# Substitutions in a minibinder against a SnoaL-like protein

The target is a SnoaL-like domain-containing protein from leotiomyceta.

Target sequence: MRRGMDNGAFIMHRCHGVTSDITPDGVRAVTKMKATITQRFTIDGCEVDAEADCRFCFFFEKQDGRWGARYVRHWYEKDKLLPVNPTKVPTIDEAKLETYPQGYKCLAYCQELTMGVEVAKDMPGHRRHVGTASGEKHDLLYRQAKSWLNGENVDI

Starting binder: MWFDQIDIWFDDADVDRARREVDASADDDDDDDDDDDADRALLQLMARVLLQRFSPDGGKMRFSRR

Predicted complex (target, then binder):
Amino acid sequence: MRRGMDNGAFIMHRCHGVTSDITPDGVRAVTKMKATITQRFTIDGCEVDAEADCRFCFFFEKQDGRWGARYVRHWYEKDKLLPVNPTKVPTIDEAKLETYPQGYKCLAYCQELTMGVEVAKDMPGHRRHVGTASGEKHDLLYRQAKSWLNGENVDI
Amino acid sequence: MWFDQIDIWFDDADVDRARREVDASADDDDDDDDDDDADRALLQLMARVLLQRFSPDGGKMRFSRR
């Protein structure tokens, strides 16, 4: 049996760079990564790519001489929707598109329309959204990264 | 929640395998005492490997263990 509603979607990730901060005692680290996620959809009979720029925070811990990822968090900075064939562009319900969080509205729109999923709407977002819950979660995430490097427990 | 607690631990064999697949430049070898530089390289490699195992299912990244 075919796996349900997975038609026409393809996913690729590109890493643009990583940096790591390791504690002086060598047993904790935070690694930050910039990445782009591209997922292909078919919308209104037209192929499109939703392309999302995002950032990851990896909370690493060394136990018994081995590193492990205790927590991984990510958030979407911004995205866009690109037609694969520029002469075949889908009709977009703009009112619906603008109901999604700005950092990943294109990805969210396409996923909810084509995949029968409910997209999470409570992710951290870019600080350009000052005074919003997403901006506060962004700041919280990076404070948690500093707390981790100070050896503190974090509630993520 | 963004996969709150992953608890993924790589053994030395997993790391060696991933390193061979990503970086064939082994000339920085072996001859020094610079543990922080080695750990930094390992952690960055682990992050790149982990990235390839995530899927944005419903906006959230889901880790695939395969």
């Amino acid at each position: 049996m075919r796996r349900g509603m997975d038609n026409g979607a393809f996913i690729m990730h590109r890493c643009h760079g990583v940096t790591s901060d390791i504690t002086p005692d060598g047993v904790r680290a935070v690694t930050k990564m910039k990445a782009t996620i591209t997922q292909r959809f078919t919308i209104d009979g037209c192929e499109v790519d939703a392309e999302a720029d995002c950032r990851f925070c990896f909370f690493f811990e060394k136990q018994d001489g081995r590193w492990g990822a205790r927590y991984v968090r990510h958030w979407y900075e911004k995205d866009k929707l690109l037609p694969v064939n520029p002469t075949k562009v889908p009709t977009i319900d703009e009112a619906k598109l603008e109901t999604y969080p700005q950092g990943y509205k294109c990805l969210a729109y396409c996923q909810e329309l084509t995949m029968g999923v409910e997209v999470a709407k409570d992710m951290p977002g870019h600080r350009r959204h000052v005074g919003t819950a997403s901006g506060e979660k962004h700041d919280l995430l990076y404070r948690q990264a500093k707390s981790w490097l100070n050896g503190e427990n974090v509630d993520i | 929640m963004w996969f709150d607690q992953i608890d993924i631990w790589f053994d030395d064999a997993d790391v060696d395998r991933a390193r061979r697949e990503v970086d064939a430049s082994a000339d920085d070898d072996d001859d020094d005492d610079d543990d922080d530089d080695a750990d930094r390289a390992l952690l960055q490699l682990m992050a790149r490997v982990l990235l390839q195992r995530f899927s944005p299912d419903g906006g959230k990244m889901r880790f695939s263990r395969r």

All structures and outcomes here are computational predictions; none comes from an experiment.

## Trial 1: Q5M and Q44E

Binder Q5, in the first strand, rests on target Y71, and binder Q44, in the third helix, on target V18. Relative to the starting design, the first parent, the substitutions do not appreciably alter the predicted association and are dropped. Both contacts survive, suggesting that neither requires an amide.

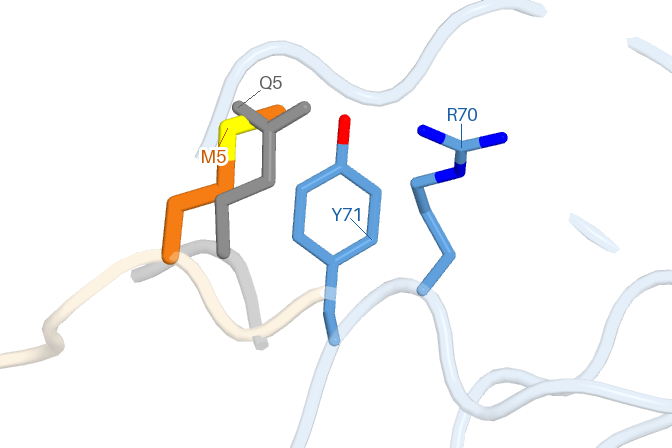
Q5M beside target R70 and Y71, with the old side chain gray, the new one orange and target residues blue. Only one of the repeated predictions is pictured each time, with dashes for its possible hydrogen bonds; a bond that most other predictions lack is treated as absent in the text.

## Trial 2: M1S and D4Q

At the binder's N-terminus, M1 grazes target D122 and D4 grazes target R73. The pair makes the design bind better in the model, and it becomes the parent.

The pose shifts: binder Q4 forms a backbone hydrogen bond with target V72, and binder F3 gains target F59, Y71 and V154, although some C-terminal contacts lapse. Better seating of the first strand may explain the gain, but neither substitution can be credited alone.

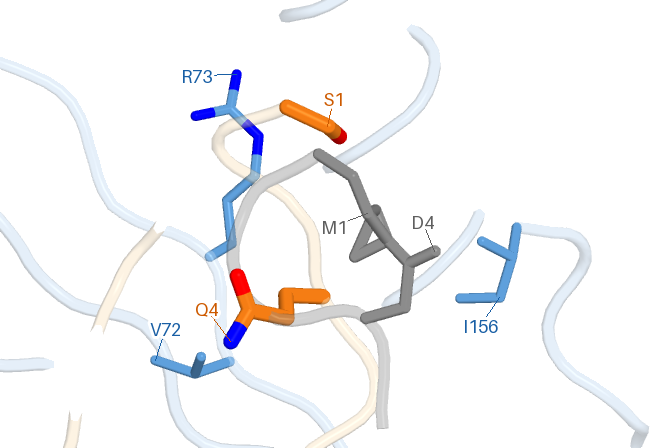
D4Q and M1S with target V72, R73 and I156.

## Trial 3: F3D and D36E

Binder F3 nestles among target F59, Y71, V72, R73, Q144, V154 and I156; binder D36, in the third helix, has no stable partner. With both substitutions applied, predicted binding is reduced, so the parent stays. D3 retains only target R73 and I156, while E36 brushes target I22. A small, charged side chain probably suits the largely hydrophobic site around position 3 poorly.

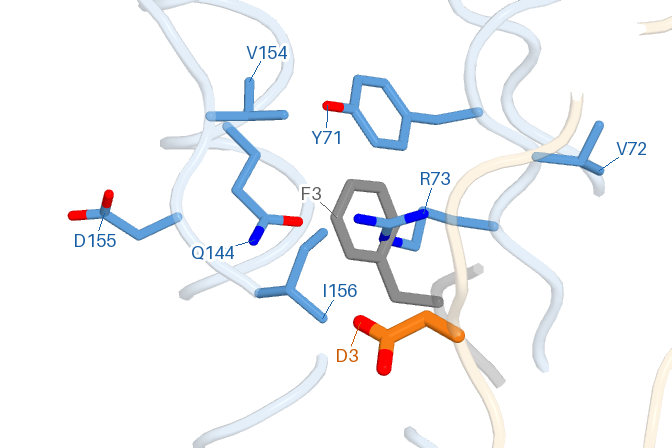
F3D amid target Y71, V72, R73, Q144, V154, D155 and I156.

## Trial 4: W2G and S55R

Binder W2 lies against target M123 and P124 and shares a backbone hydrogen bond with target H74. Binder S55, in the third strand, makes no lasting contact. Swapping in both yields a stronger predicted binder, the new parent.

G2 keeps the backbone bond, R55 meets target I11, and binder F3 adds target D155. Glycine may let the strand settle, or arginine's long aliphatic stem may add useful packing; the trial cannot separate these.

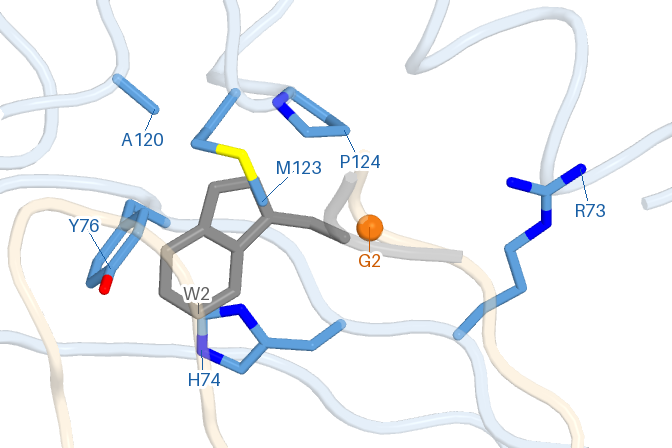
W2G with target R73, H74, Y76, A120, M123 and P124.

## Trial 5: V15M and D29A

Binder V15 and D29, in the first and second helices, have no steady hold on the target. The predicted change in binding is negligible, and the parent stands. M15 only skims target G65 and W67, and A29 remains unengaged, so both positions seem peripheral.

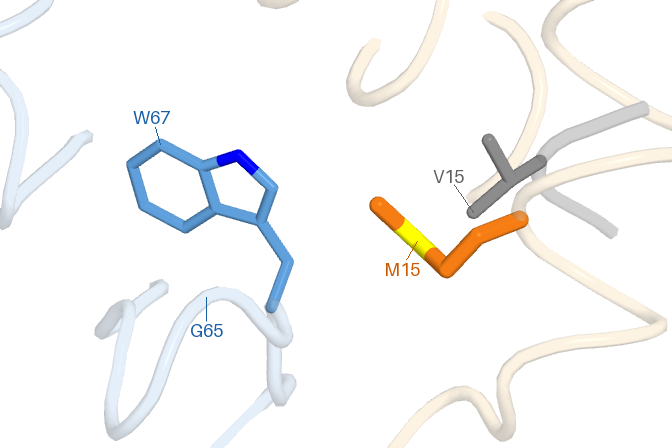
V15M near target G65 and W67.

## Trial 6: A24E and P56S

Binder A24, in the first helix, lies outside the interface. Binder P56, in the third strand, contacts target I37 and L107, and its backbone bonds to target Q111. Adding the pair is expected to leave binding about the same, and neither is kept. S56 preserves the hydrogen bond but loses the packing, so proline's ring may be dispensable.

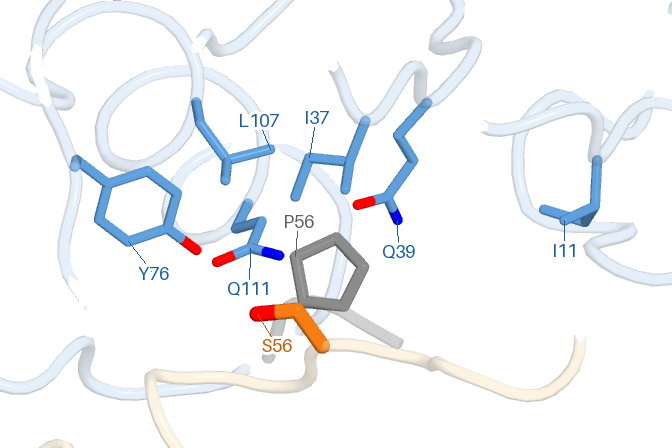
P56S with target I11, I37, Q39, Y76, L107 and Q111.

## Trial 7: S1R and R48I

Binder S1 brushes target R73 and M123, while binder R48, in the third helix, leans on target C15. Relative to the parent, the substitutions greatly weaken the predicted association and are discarded.

R1 finds no stable partner, I48 only grazes target C15 and M33, and binder G2 and F3 lose contacts. Charge repulsion near target R73, or isoleucine's shorter reach, could be responsible.

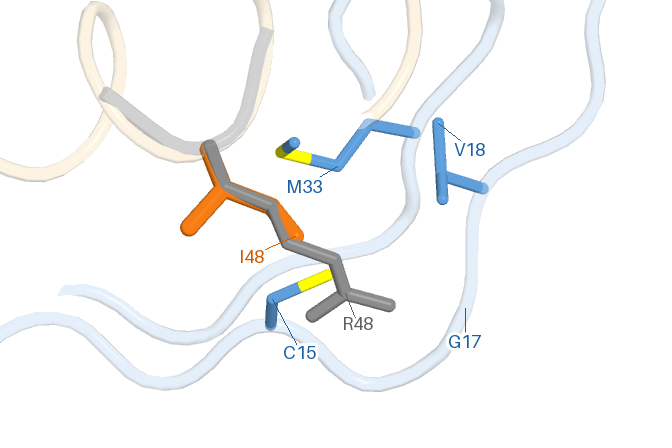
R48I beside target C15, G17, V18 and M33.

## Trial 8: A47F and G58Q

Binder A47, in the third helix, faces target F58. Binder G58, in a loop, hydrogen-bonds through its backbone to target Q111 and A120. The pair makes the design bind far worse in the model, so the parent remains.

F47 reaches target C15, V18, T31 and M33, while its helix neighbors Q44, R48 and L51 lose contacts. Q58 gains target V117 but loses the Q111 bond. Added bulk probably disrupts a close fit at one or both sites.

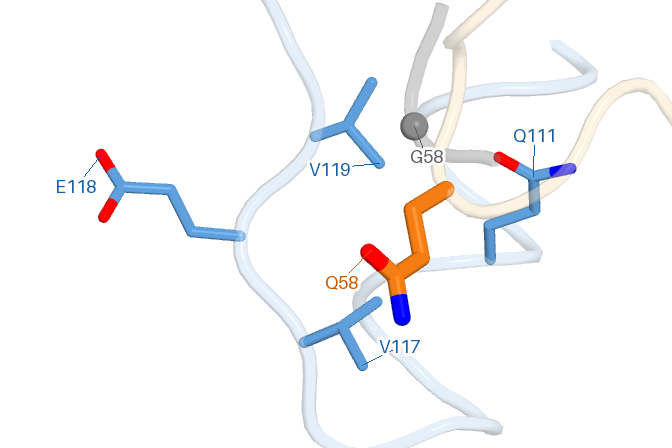
G58Q with target Q111, V117, E118 and V119.

## Trial 9: F3Y and I6V

Binder F3 occupies its largely hydrophobic site, and binder I6, just past the first strand, touches target A69, Y71 and V72. With these applied, predicted binding is sharply reduced, and both are dropped.

Y3 hydrogen-bonds to target Q144 but leaves its nonpolar partners, V6 loses target A69, and binder G2 and Q4 lose their backbone bonds. An added hydroxyl or a missing carbon may be enough to unseat this strand.

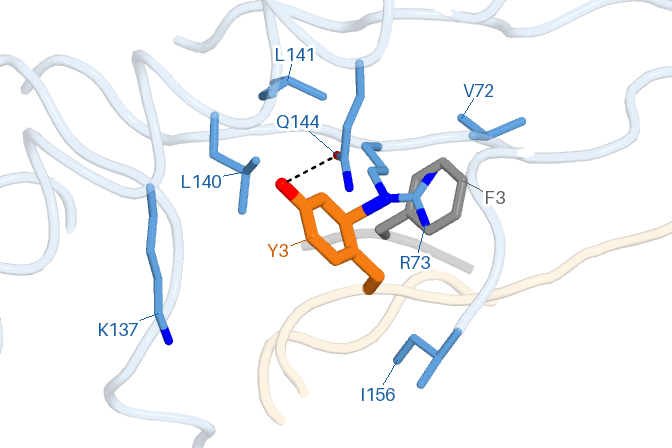
F3Y with target V72, R73, K137, L140, L141, Q144 and I156.

## Trial 10: F10L and D39E

Binder loop residue F10 sits against target F60 and W67, with backbone bonds to target R66 and W67. Binder D39, in the third helix, forms a salt bridge with target K62 and both touches and hydrogen-bonds to W67. The predicted change is a large decrease in binding; the parent stays.

L10 holds no stable contact, while E39 keeps the polar interactions but loses the packing. Weakened packing around target W67 is a plausible cause.

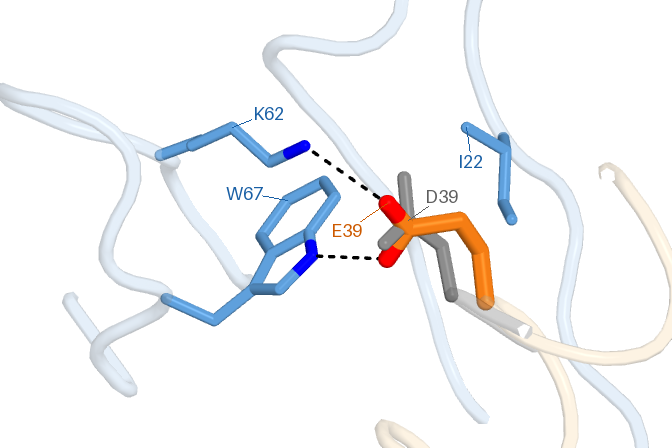
D39E near target I22, K62 and W67.

## Trial 11: I8L and F10H

Binder I8, in the second strand, pairs its backbone with target A69, and binder F10 adjoins target F60 and W67. Adding these substitutions is expected to make binding much weaker, and neither is retained.

L8 keeps its bond, and H10 still engages W67 but loses F60. A smaller, more polar ring may fill this site poorly, though L8 could also contribute.

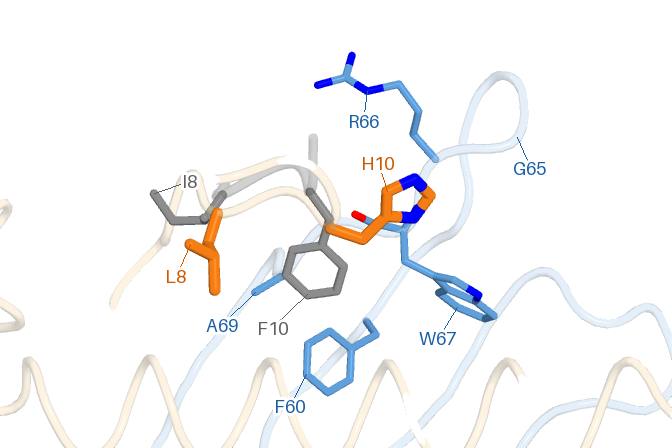
F10H and I8L with target F60, G65, R66, W67 and A69.

## Trial 12: F10M and R40G

Binder F10 contacts the same target aromatics, while binder R40, in the third helix, hydrogen-bonds to the backbone of target S20. Relative to the parent, the pair weakens the modelled association and is set aside.

M10 merely grazes target R66, and G40 loses the S20 bond. Methionine may not replace a flat ring, and glycine may also loosen the helix.

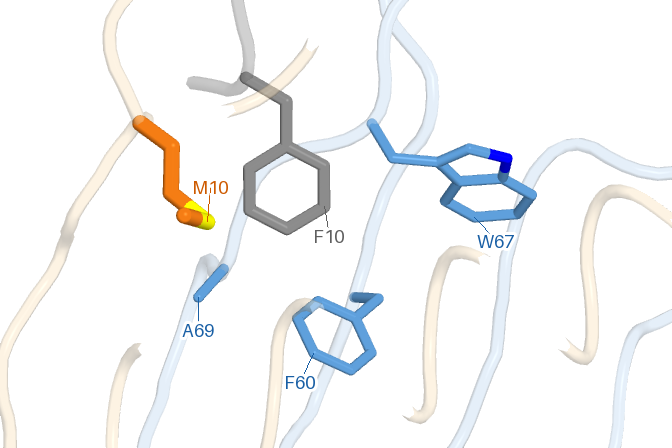
F10M beside target F60, W67 and A69.

## Trial 13: L50R and D57E

Binder L50, in the third helix, rests on target F58; binder D57, in the third strand, skims target Q111 and V117. The substitutions make predicted binding far worse and are dropped.

R50 still meets F58, E57 remains marginal, and binder G2 and F3 lose contacts. Placing a charge against a hydrophobic surface is a possible cost, though the local contacts explain little.

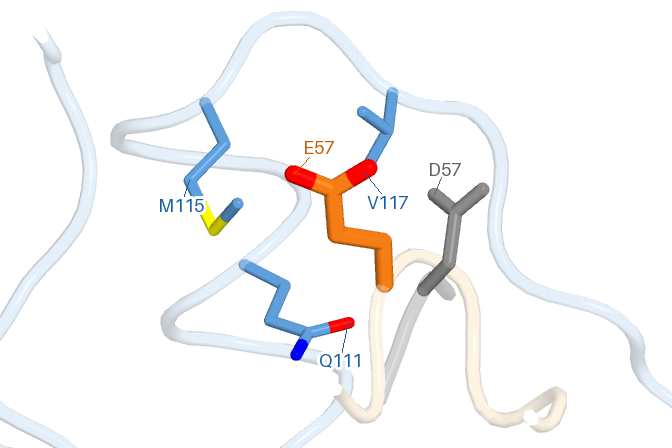
D57E near target Q111, M115 and V117.

## Trial 14: D7M and Q52W

Binder D7, in the second strand, makes backbone bonds with target A69 and R70 and a salt bridge with R70. Binder Q52, in the third helix, brushes target H13. With both applied, computed binding is greatly reduced, leaving the parent in place.

M7 lies against R70 without those polar interactions, and W52 gains nothing. Losing the anchor at position 7 may loosen the N-terminal segment, which also sheds contacts.

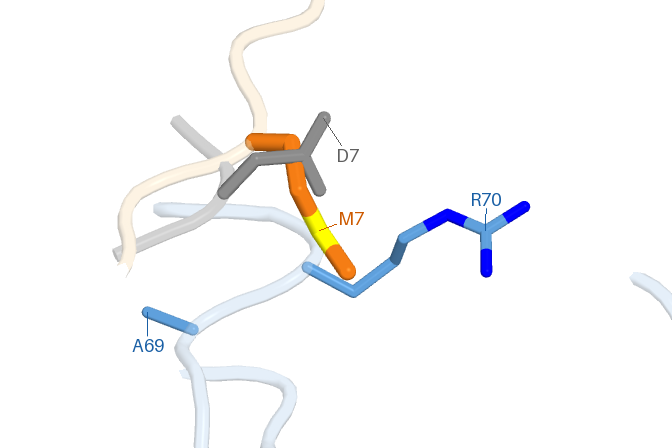
D7M with target A69 and R70.

## Trial 15: G2D and D7K

Binder G2 pairs its backbone with target H74, and binder D7 offsets the charge of target R70. Swapping in the pair leaves a much weaker predicted binder, which is not kept.

D2 gains a salt bridge with target R73. K7 retains the backbone bonds but puts a positive charge near R70. Losing the R70 salt bridge would fit both position 7 variants, although neither was tested alone.

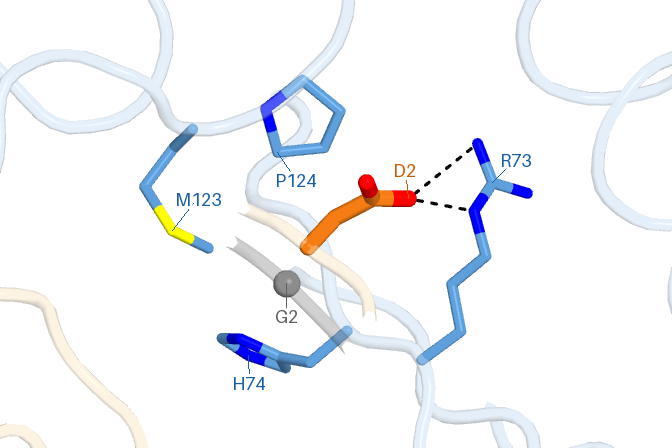
G2D beside target R73, H74, M123 and P124.

## Trial 16: I6H and Q44M

Binder I6 nestles against target A69, Y71 and V72 and pairs its backbone with target R70. Binder Q44 touches target V18 and hydrogen-bonds to target S20. Adding both is expected to make binding far weaker, so the parent stands.

H6 has no lasting contact, and M44 keeps V18 but loses S20. Since position 44 tolerated glutamate earlier, the polar ring at position 6 seems the likelier cause.

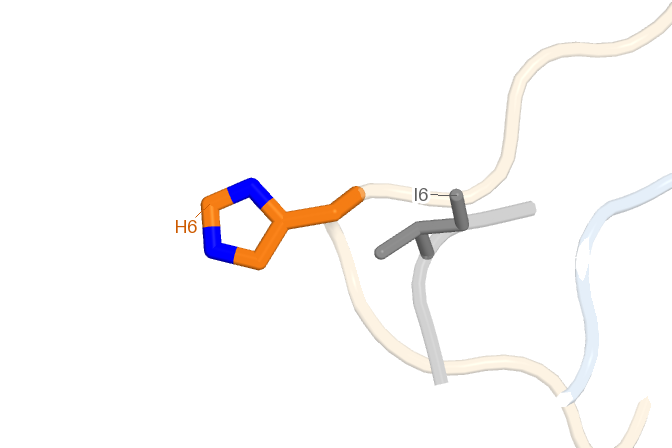
I6H, with the old binder laid onto the new pose and no target residue close enough to draw.

## The final design

The best design comes from trial 4. It carries M1S, W2G, D4Q and S55R and is predicted to bind far better than the start.

Final sequence: SGFQQIDIWFDDADVDRARREVDASADDDDDDDDDDDADRALLQLMARVLLQRFRPDGGKMRFSRR

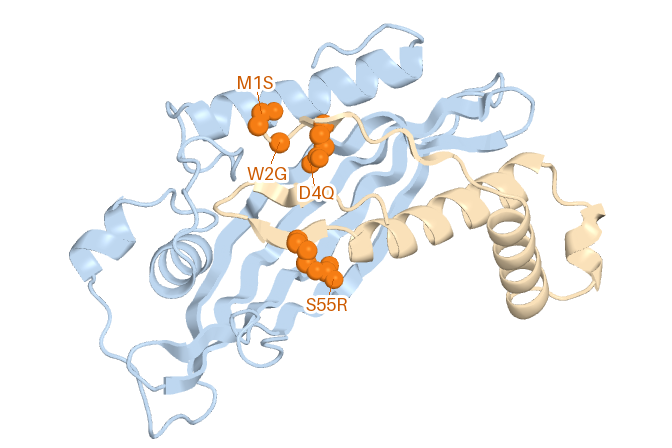
The final complex, with the target pale blue, the binder pale orange and side chains that differ from the start as orange spheres.

## What this target wants

The predictions favor an extended binder N-terminus whose backbone pairs along target W67 to H74. Because substitutions came in pairs, individual preferences are inferences. In this segment, they point to phenylalanine at 3 for the hydrophobic site around target Y71, isoleucine at 6, aspartate at 7 facing target R70, and phenylalanine at 10 against target F60 and W67. Binder S1 with Q4, and G2 with R55, are favored as pairs.

In the binder's third helix, the favored design has D39 opposite target K62, a small A47, a long R48, and leucines at 43, 50 and 51 covering nonpolar surface. Beyond it, binder F54 and M61 meet target F56, and G58 supplies backbone bonds.

The predictions disfavor polar groups at binder positions 3, 6 and 50, extra bulk at 47 and 58, and replacing D7 or F10. Above all, they disfavor changes that loosen the N-terminal segment, even when new contacts appear elsewhere.